Q: The target is the mRNA interferase YafQ from Actinomycetota: MLKPDYTAAFQRDIKKLKRKHADLRPLKEVIRLVLEDTADSKEALRRRHRAHTLTGDLNGVLECHIGNAGGWLLLWIRDDGTAMFMRTGSHDELLGK

The starting antibody Fv is: VH: QVQLQQWGAGLLKPSETLSLTCAVYGGSFSNYEWSWIRQPPGKGLEWIGEILGPDSPYYNPSLKSRVTMSVDTSKNQFSLKVSSVTAADTAVYFCARDSLRPNAIDVWGKGTTVTVSS VL: QSVLTQPPSASGTPGQRVSISCSGSSSNIGSSSVWWYQQLPGTAPKLLIFRNNKRPSGVPDRFSGSKSGTSASLAISGLRSEDEADYYCAATDSSDLGTVFGTGTKVTVL

Folding the sequences together gives this model.
Amino acid sequence: MLKPDYTAAFQRDIKKLKRKHADLRPLKEVIRLVLEDTADSKEALRRRHRAHTLTGDLNGVLECHIGNAGGWLLLWIRDDGTAMFMRTGSHDELLGK
Amino acid sequence: QVQLQQWGAGLLKPSETLSLTCAVYGGSFSNYEWSWIRQPPGKGLEWIGEILGPDSPYYNPSLKSRVTMSVDTSKNQFSLKVSSVTAADTAVYFCARDSLRPNAIDVWGKGTTVTVSS
Amino acid sequence: QSVLTQPPSASGTPGQRVSISCSGSSSNIGSSSVWWYQQLPGTAPKLLIFRNNKRPSGVPDRFSGSKSGTSASLAISGLRSEDEADYYCAATDSSDLGTVFGTGTKVTVL
Repeated sequence: MLKPDYTAAFQRDIKKLKRKHADLRPLKEVIRLVLEDTADSKEALRRRHRAHTLTGDLNGVLECHIGNAGGWLLLWIRDDGTAMFMRTGSHDELLGK
Repeated sequence: QVQLQQWGAGLLKPSETLSLTCAVYGGSFSNYEWSWIRQPPGKGLEWIGEILGPDSPYYNPSLKSRVTMSVDTSKNQFSLKVSSVTAADTAVYFCARDSLRPNAIDVWGKGTTVTVSS
Repeated sequence: QSVLTQPPSASGTPGQRVSISCSGSSSNIGSSSVWWYQQLPGTAPKLLIFRNNKRPSGVPDRFSGSKSGTSASLAISGLRSEDEADYYCAATDSSDLGTVFGTGTKVTVL
């Protein structure tokens, strides 16, 4: 199990989703898979949530998709037994155009 | 490497509006938060706020009623306005980049000295 | 907004170890990563430590950070004359999710 850490930006993103009345249950499930950090949970992230490593300015940041629609992203890094959750929200909000 | 160049009026009278601009060179503008921090003469750092895009500003609560930040993505610029200035707003104002990686304010402008007279 | 308290000054001779404390609360250091910034005279601040104890590229390993409970510490081992600067801790305030800076510590090399 990884220890969670949540950035200020992530917490602001969560506040925004709550104001929009978003269902956070899909996000909570993905966070659980990230924190489990087992072979099975990593495979679920890759297969069901398209988890992958970003390149360029965000090299080393992990990205995956929340829910079935595919427009909701989660960004995190893994470091030293910790998962730091960086951002969550739409592609345009997180990565720009 | 990324560089921040900042400018704006350095001498103001009480009740005027402070207006500063920061331009981003040598790196991406999108995908970062952009911050303003100030430092009164001989004193410590005070975070003013930060902004990702036009709909996502966050401000220091003690300044929130007087502060507006904006972004111009076509020019790779972001701006600060502080209304109704007083002598307490005299400071060096820094623009800065807040990066996801490393998770920190990691690039700073050189600062603009703003003096509120009278 | 909350304040992070630092001693106003600290001093040492070349080669010594100097530590700077940063005291906060459960609403900032207790629930946040801690950053440290170095400000040399007449310059903008520079990132020194992030995520409590990590150094960006180019920062010597004689700078180290730690966090325990609602307090943090920066240590400078092998003190050098070029370390004479102001040092600021920072954290996120949990109530407004903004950044709060410490009061600052001037390090003097004797």

A: All structures and binding outcomes here are computed predictions, not experimental measurements.

Q: The first step is HC Arg101Lys, numbering sequentially along the heavy chain (HC) and light chain (LC). What does it do?

A: The arginine, in CDR-H3, hydrogen-bonds to the backbone of target Asn59. With lysine, predicted binding is stronger, and this design becomes the template for further substitutions. Lysine keeps that bond and also rests against target Val61 and Ile77, although LC Thr92 loses contact with target Ala8. The slimmer side chain probably fits this hydrophobic patch better.

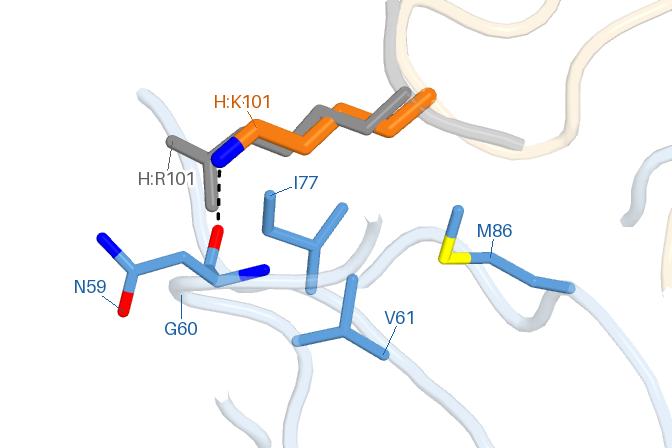
HC Arg101Lys, with the old side chain gray, the new one orange, and target residues including Asn59, Val61 and Ile77 blue. In every panel, a dashed line is a polar contact in that particular model; the text counts only contacts that most of the models share.

Q: What about LC Ser32Asn, in CDR-L1?

A: The serine has no lasting target contact. The modelled interaction gets stronger, so asparagine joins the template. It hydrogen-bonds to target Gln11, as LC Ser94 now does, and LC Thr92 regains target Ala8. The longer amide seems to bridge a gap that serine cannot.

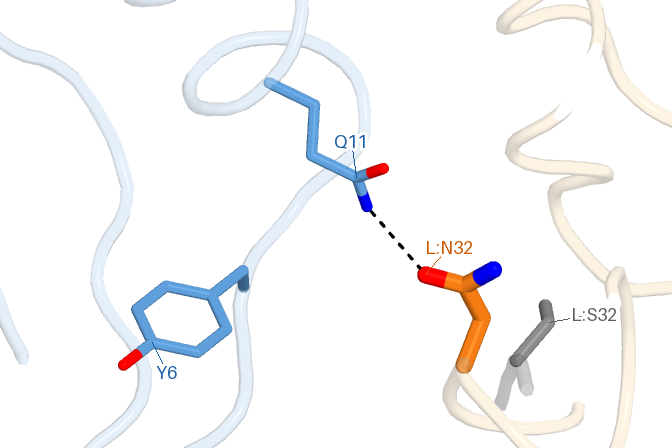
LC Ser32Asn beside target Tyr6 and Gln11.

Q: And HC Ser30Arg, in CDR-H1?

A: This serine also lacks a stable partner. Predicted binding is about the same, and the template stays. Arginine only grazes target Gly96 and Lys97, apparently too lightly to matter.

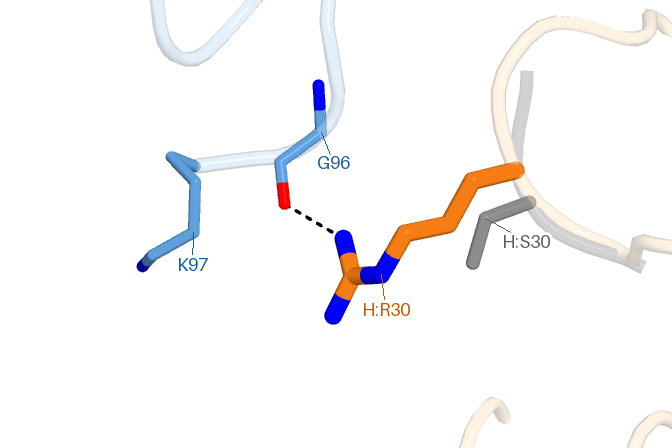
HC Ser30Arg with target Gly96 and Lys97.

Q: What if HC Ser30Arg comes with HC Tyr58Trp and HC Pro102Leu?

A: HC Ser30 is unengaged, HC Tyr58 in CDR-H2 lies against target Arg12, and HC Pro102 brushes target Met84. Predicted binding is stronger, and all three enter the template. Tryptophan covers target Arg12 and Lys15, arginine skims the target's C-terminus, and leucine makes no lasting contact. A broader ring against two long basic side chains is a plausible reason, but its contribution is not isolated.

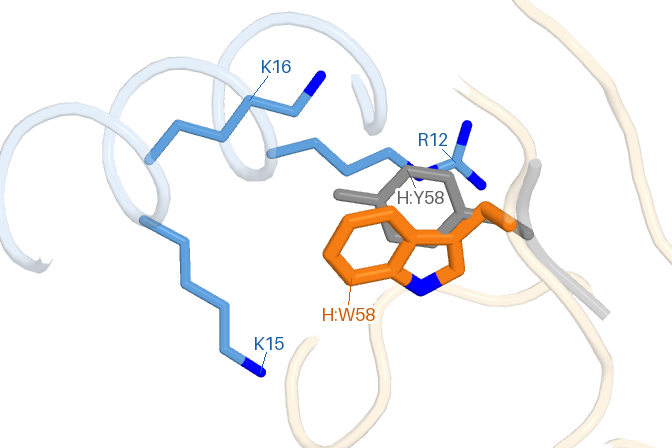
HC Tyr58Trp with target Arg12, Lys15 and Lys16.

Q: How does HC Glu50Tyr fare?

A: This CDR-H2 glutamate lies against target Arg12 and forms a salt bridge with it. The modelled interaction gets weaker, so glutamate stays. Tyrosine still touches the arginine, and LC Leu97 gains target Lys15, but these contacts probably cannot replace the charge pair.

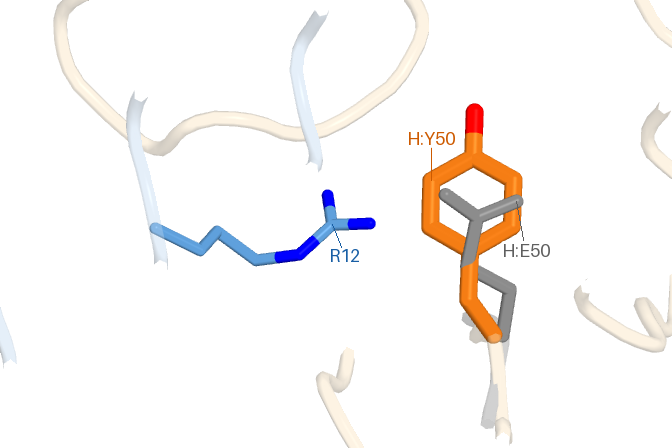
HC Glu50Tyr beside target Arg12.

Q: What happens with HC Asn31Met, HC Trp58Ala and LC Arg51Tyr together?

A: In the template, HC Asn31 touches target Leu58, and HC Trp58 covers target Arg12 and Lys15. LC Arg51, in CDR-L2, pairs with target Asp79 and contacts Met84. Predicted binding is much weaker, and the set is dropped. Methionine adds target Leu75 and Met86, and HC Arg30 pairs with target Asp57. However, alanine loses target Lys15 and tyrosine loses the Asp79 salt bridge; either loss could contribute.

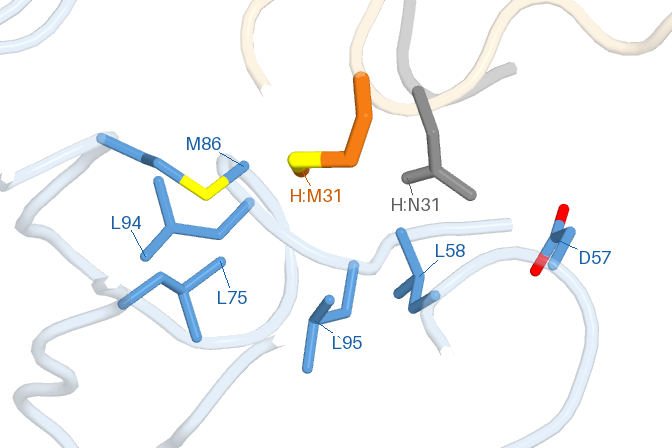
HC Asn31Met among target residues including Leu58, Leu75 and Met86.

Q: What does HC Ser56Lys do?

A: The serine, in CDR-H2, hydrogen-bonds to target Lys16. The modelled interaction hardly changes, and the template is kept. Lysine finds no stable partner, suggesting that the lost bond contributes little.

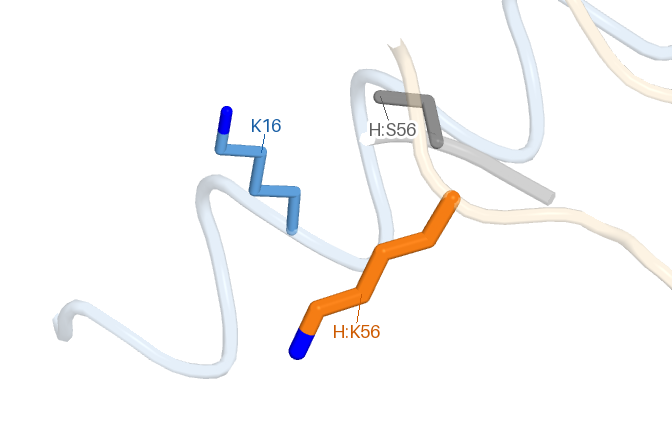
HC Ser56Lys with target Lys16.

Q: And LC Lys54Arg?

A: This CDR-L2 lysine forms a salt bridge with target Asp79. Predicted binding holds level, so lysine remains. Arginine pairs with both target Asp79 and Asp80, while LC Arg51 settles against Asp79 and HC Arg30 bonds to the backbone of target Leu95. The added contacts do not explain the flat result.

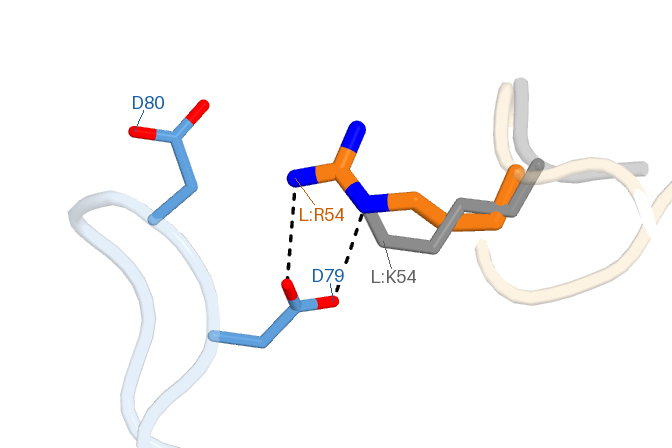
LC Lys54Arg beside target Asp79 and Asp80.

Q: How about HC Asn31Arg?

A: The asparagine, in CDR-H1, rests on target Leu58. Predicted binding is essentially unchanged, as is the template. Arginine keeps that contact, adds target Leu95 and bonds to the backbone of target Leu94; HC Lys101 also reaches target Leu58. The cost of ordering a long, charged side chain may offset these gains.

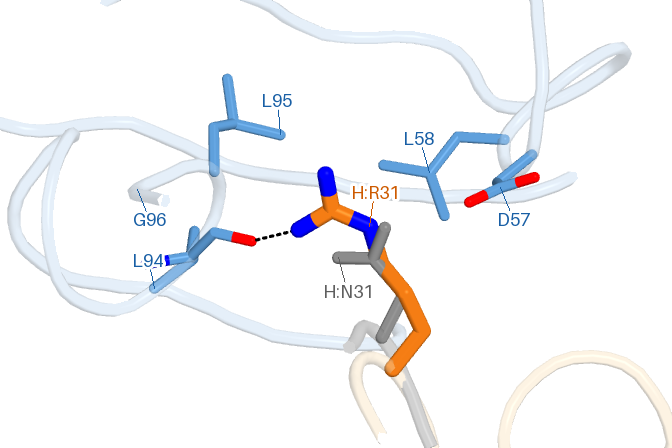
HC Asn31Arg near target Leu58, Leu94 and Leu95.

Q: The next step combines HC Ser28His, HC Trp58Glu and LC Asn32Tyr. What follows?

A: The serine hydrogen-bonds to target Asp57, the tryptophan covers target Arg12 and Lys15, and the asparagine bonds to target Gln11. The modelled interaction gets weaker, and none is kept. Histidine preserves its bond. Glutamate pairs with target Arg12 but loses Lys15, and HC Glu50 sits less closely against that arginine. Tyrosine touches target Tyr6 and Gln11, but both light-chain hydrogen bonds to Gln11 disappear. A poorer fit along this target helix may be responsible.

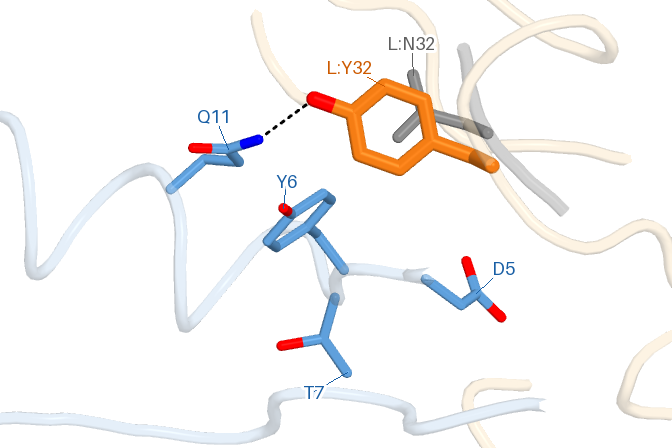
LC Asn32Tyr near target Tyr6 and Gln11.

Q: What about HC Glu50Leu, HC Asn103Gln and LC Asn32Ser?

A: HC Glu50 pairs with target Arg12, HC Asn103 in CDR-H3 contacts target Thr7 and Met84, and LC Asn32 bonds to target Gln11. Predicted binding is weaker, so the template stands. Glutamine adds a hydrogen bond to target Thr7, LC Arg51 pairs with target Asp5, and HC Arg30 bonds to target Leu95. But leucine cannot form the salt bridge, both Gln11 bonds vanish, and HC Lys101 leaves its hydrophobic patch. Earlier single substitutions suggest that these losses matter.

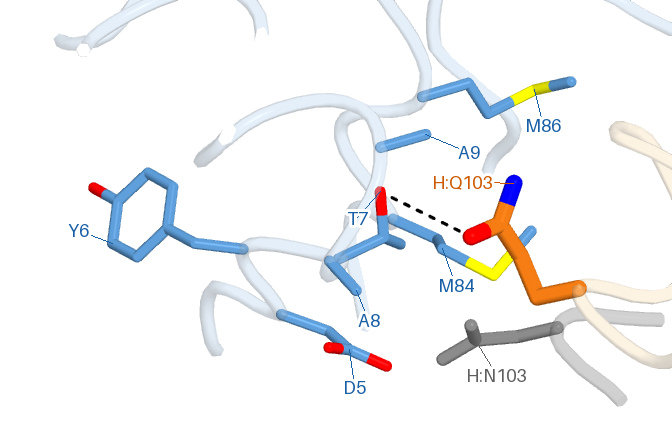
HC Asn103Gln among target residues including Thr7 and Met84.

Q: And HC Trp58Ile with HC Leu100Asn and LC Ser33His?

A: The tryptophan spans target Arg12 and Lys15, the CDR-H3 leucine leans on target Arg87, and the CDR-L1 serine grazes target Asp5. The modelled interaction gets much weaker, and the set is discarded. Asparagine hydrogen-bonds to target Thr7 and the Met86 backbone, histidine bonds to target Asp5 and touches Met84, and HC Leu52 reaches target Arg12. Meanwhile, the contacts with target Lys15 and Arg87 go, and HC Asn103 leaves target Met84. New polar bonds may not repay the lost packing, though no single cause is isolated.

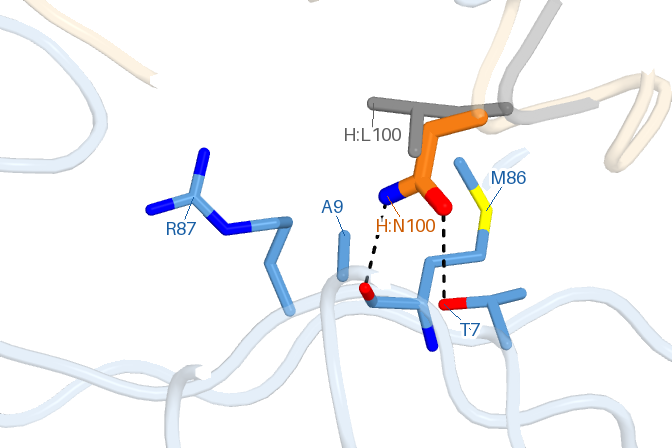
HC Leu100Asn near target Thr7, Met86 and Arg87.

Q: What does HC Glu33Pro do?

A: This CDR-H1 glutamate also forms a salt bridge with target Arg12. Predicted binding stays about the same, and the template keeps glutamate. Proline makes no lasting contact, so this bridge appears more dispensable than the one from HC Glu50.

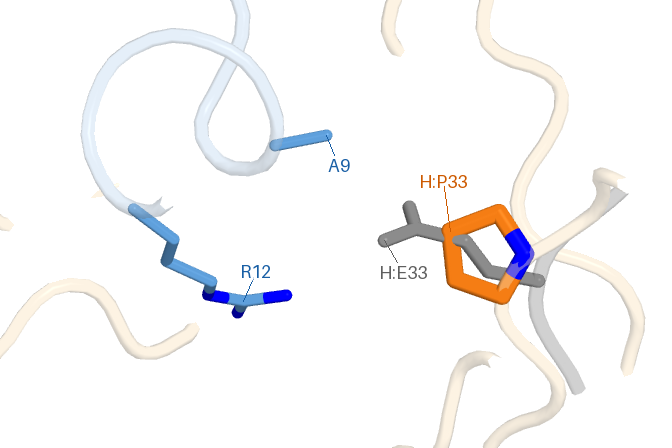
HC Glu33Pro with target Ala9 and Arg12.

Q: How does HC Asn31Val compare with the template?

A: The asparagine contacts target Leu58. There is little change in the modelled interaction, and valine is not adopted. It only brushes target Asp57. Together with the arginine result, this suggests a tolerant position.

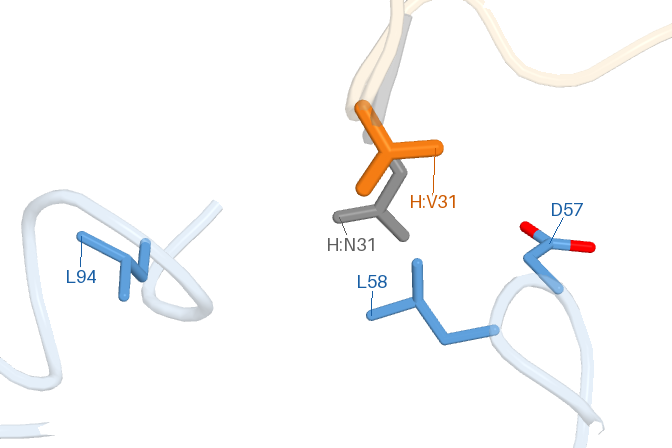
HC Asn31Val with target Asp57, Leu58 and Leu94.

Q: What comes of HC Arg30Lys, LC Leu97Tyr and LC Gly98Asp?

A: HC Arg30 skims the target's C-terminus. In CDR-L3, LC Leu97 lies against target Gln11 and Arg12, bonding to the latter through its backbone, while LC Gly98 grazes that arginine. Predicted binding is weaker, so the template stays. Lysine bonds to the backbone of target Leu95, tyrosine keeps leucine's contacts and adds target Lys15, and aspartate finds no partner. The contacts do not explain the decline; replacing a flexible glycine might strain the loop.

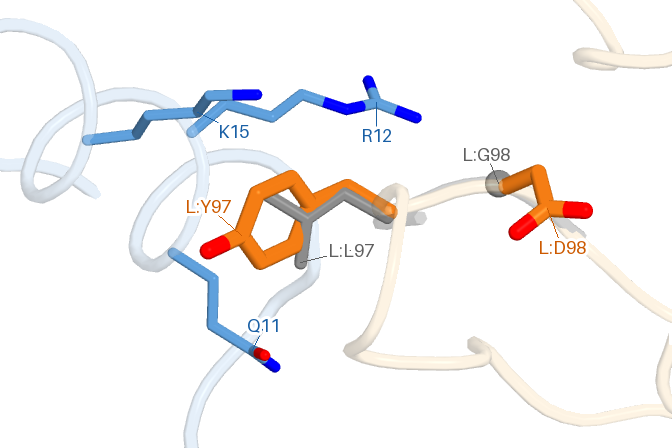
LC Leu97Tyr and LC Gly98Asp with target Gln11, Arg12 and Lys15.

Q: And HC Glu33Leu?

A: The glutamate pairs with target Arg12. The modelled interaction is much as before, leaving the template in place. Leucine just brushes the arginine, and LC Leu97 gains target Lys15. Again, this salt bridge seems optional.

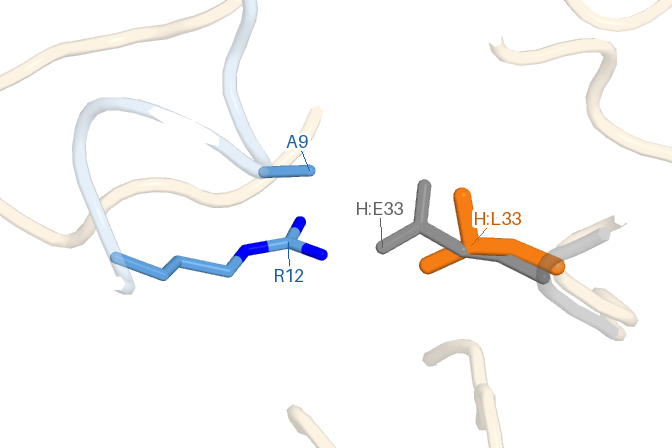
HC Glu33Leu beside target Ala9 and Arg12.

Q: What about HC Arg30Ala, HC Trp58Glu and HC Asn103Leu?

A: The arginine grazes the target's C-terminus, the tryptophan covers target Arg12 and Lys15, and the asparagine contacts target Thr7 and Met84. Predicted binding is much weaker, and none is retained. Alanine has no stable contact, glutamate touches only target Arg12 without a salt bridge, and leucine keeps asparagine's partners. LC Leu97 gains target Ala8 and Lys15, but both hydrogen bonds to target Gln11 are lost. Losing those bonds and the large ring plausibly contributes.

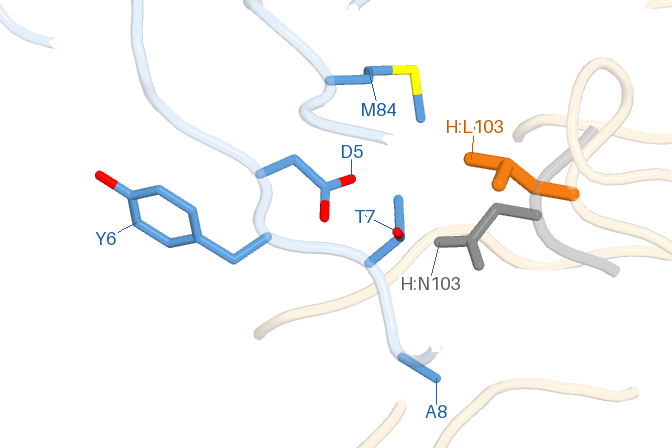
HC Asn103Leu among target residues including Thr7 and Met84.

Q: Which design comes out best overall?

A: It carries HC Ser30Arg, Tyr58Trp, Arg101Lys and Pro102Leu, plus LC Ser32Asn. Its predicted binding is much stronger than the starting design's, and its interface is modelled with confidence.

Its sequence is: VH: QVQLQQWGAGLLKPSETLSLTCAVYGGSFRNYEWSWIRQPPGKGLEWIGEILGPDSPWYNPSLKSRVTMSVDTSKNQFSLKVSSVTAADTAVYFCARDSLKLNAIDVWGKGTTVTVSS VL: QSVLTQPPSASGTPGQRVSISCSGSSSNIGSNSVWWYQQLPGTAPKLLIFRNNKRPSGVPDRFSGSKSGTSASLAISGLRSEDEADYYCAATDSSDLGTVFGTGTKVTVL

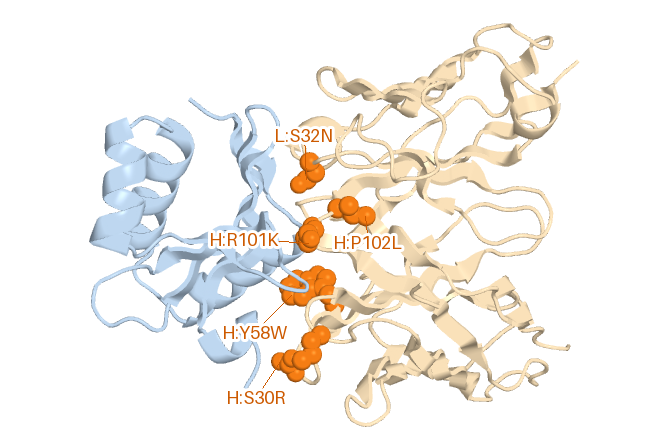
The whole final complex, with the target pale blue, the binder pale orange and side chains that differ from the start as orange spheres.

Q: What does this target want from a binder?

A: Along the target helix bearing Gln11, Arg12 and Lys15, the predictions favor an acid at HC 50 and a hydrogen-bonding amide at LC 32. They also appear to favor a large aromatic at HC 58: every design that gives up the tryptophan has weaker predicted binding, though always with other substitutions present. At HC 101, they prefer lysine to arginine against target Val61 and Ile77.

Combined steps suggest, less firmly, keeping a positive charge at LC 51 for target Asp79, a hydrophobic side chain at HC 100, and LC Leu97 and Gly98. Single substitutions at HC 30, 31, 33 and 56 and LC 54 make little difference. The predictions argue against trading the central salt bridge, hydrogen bonds or packing for extra contacts elsewhere.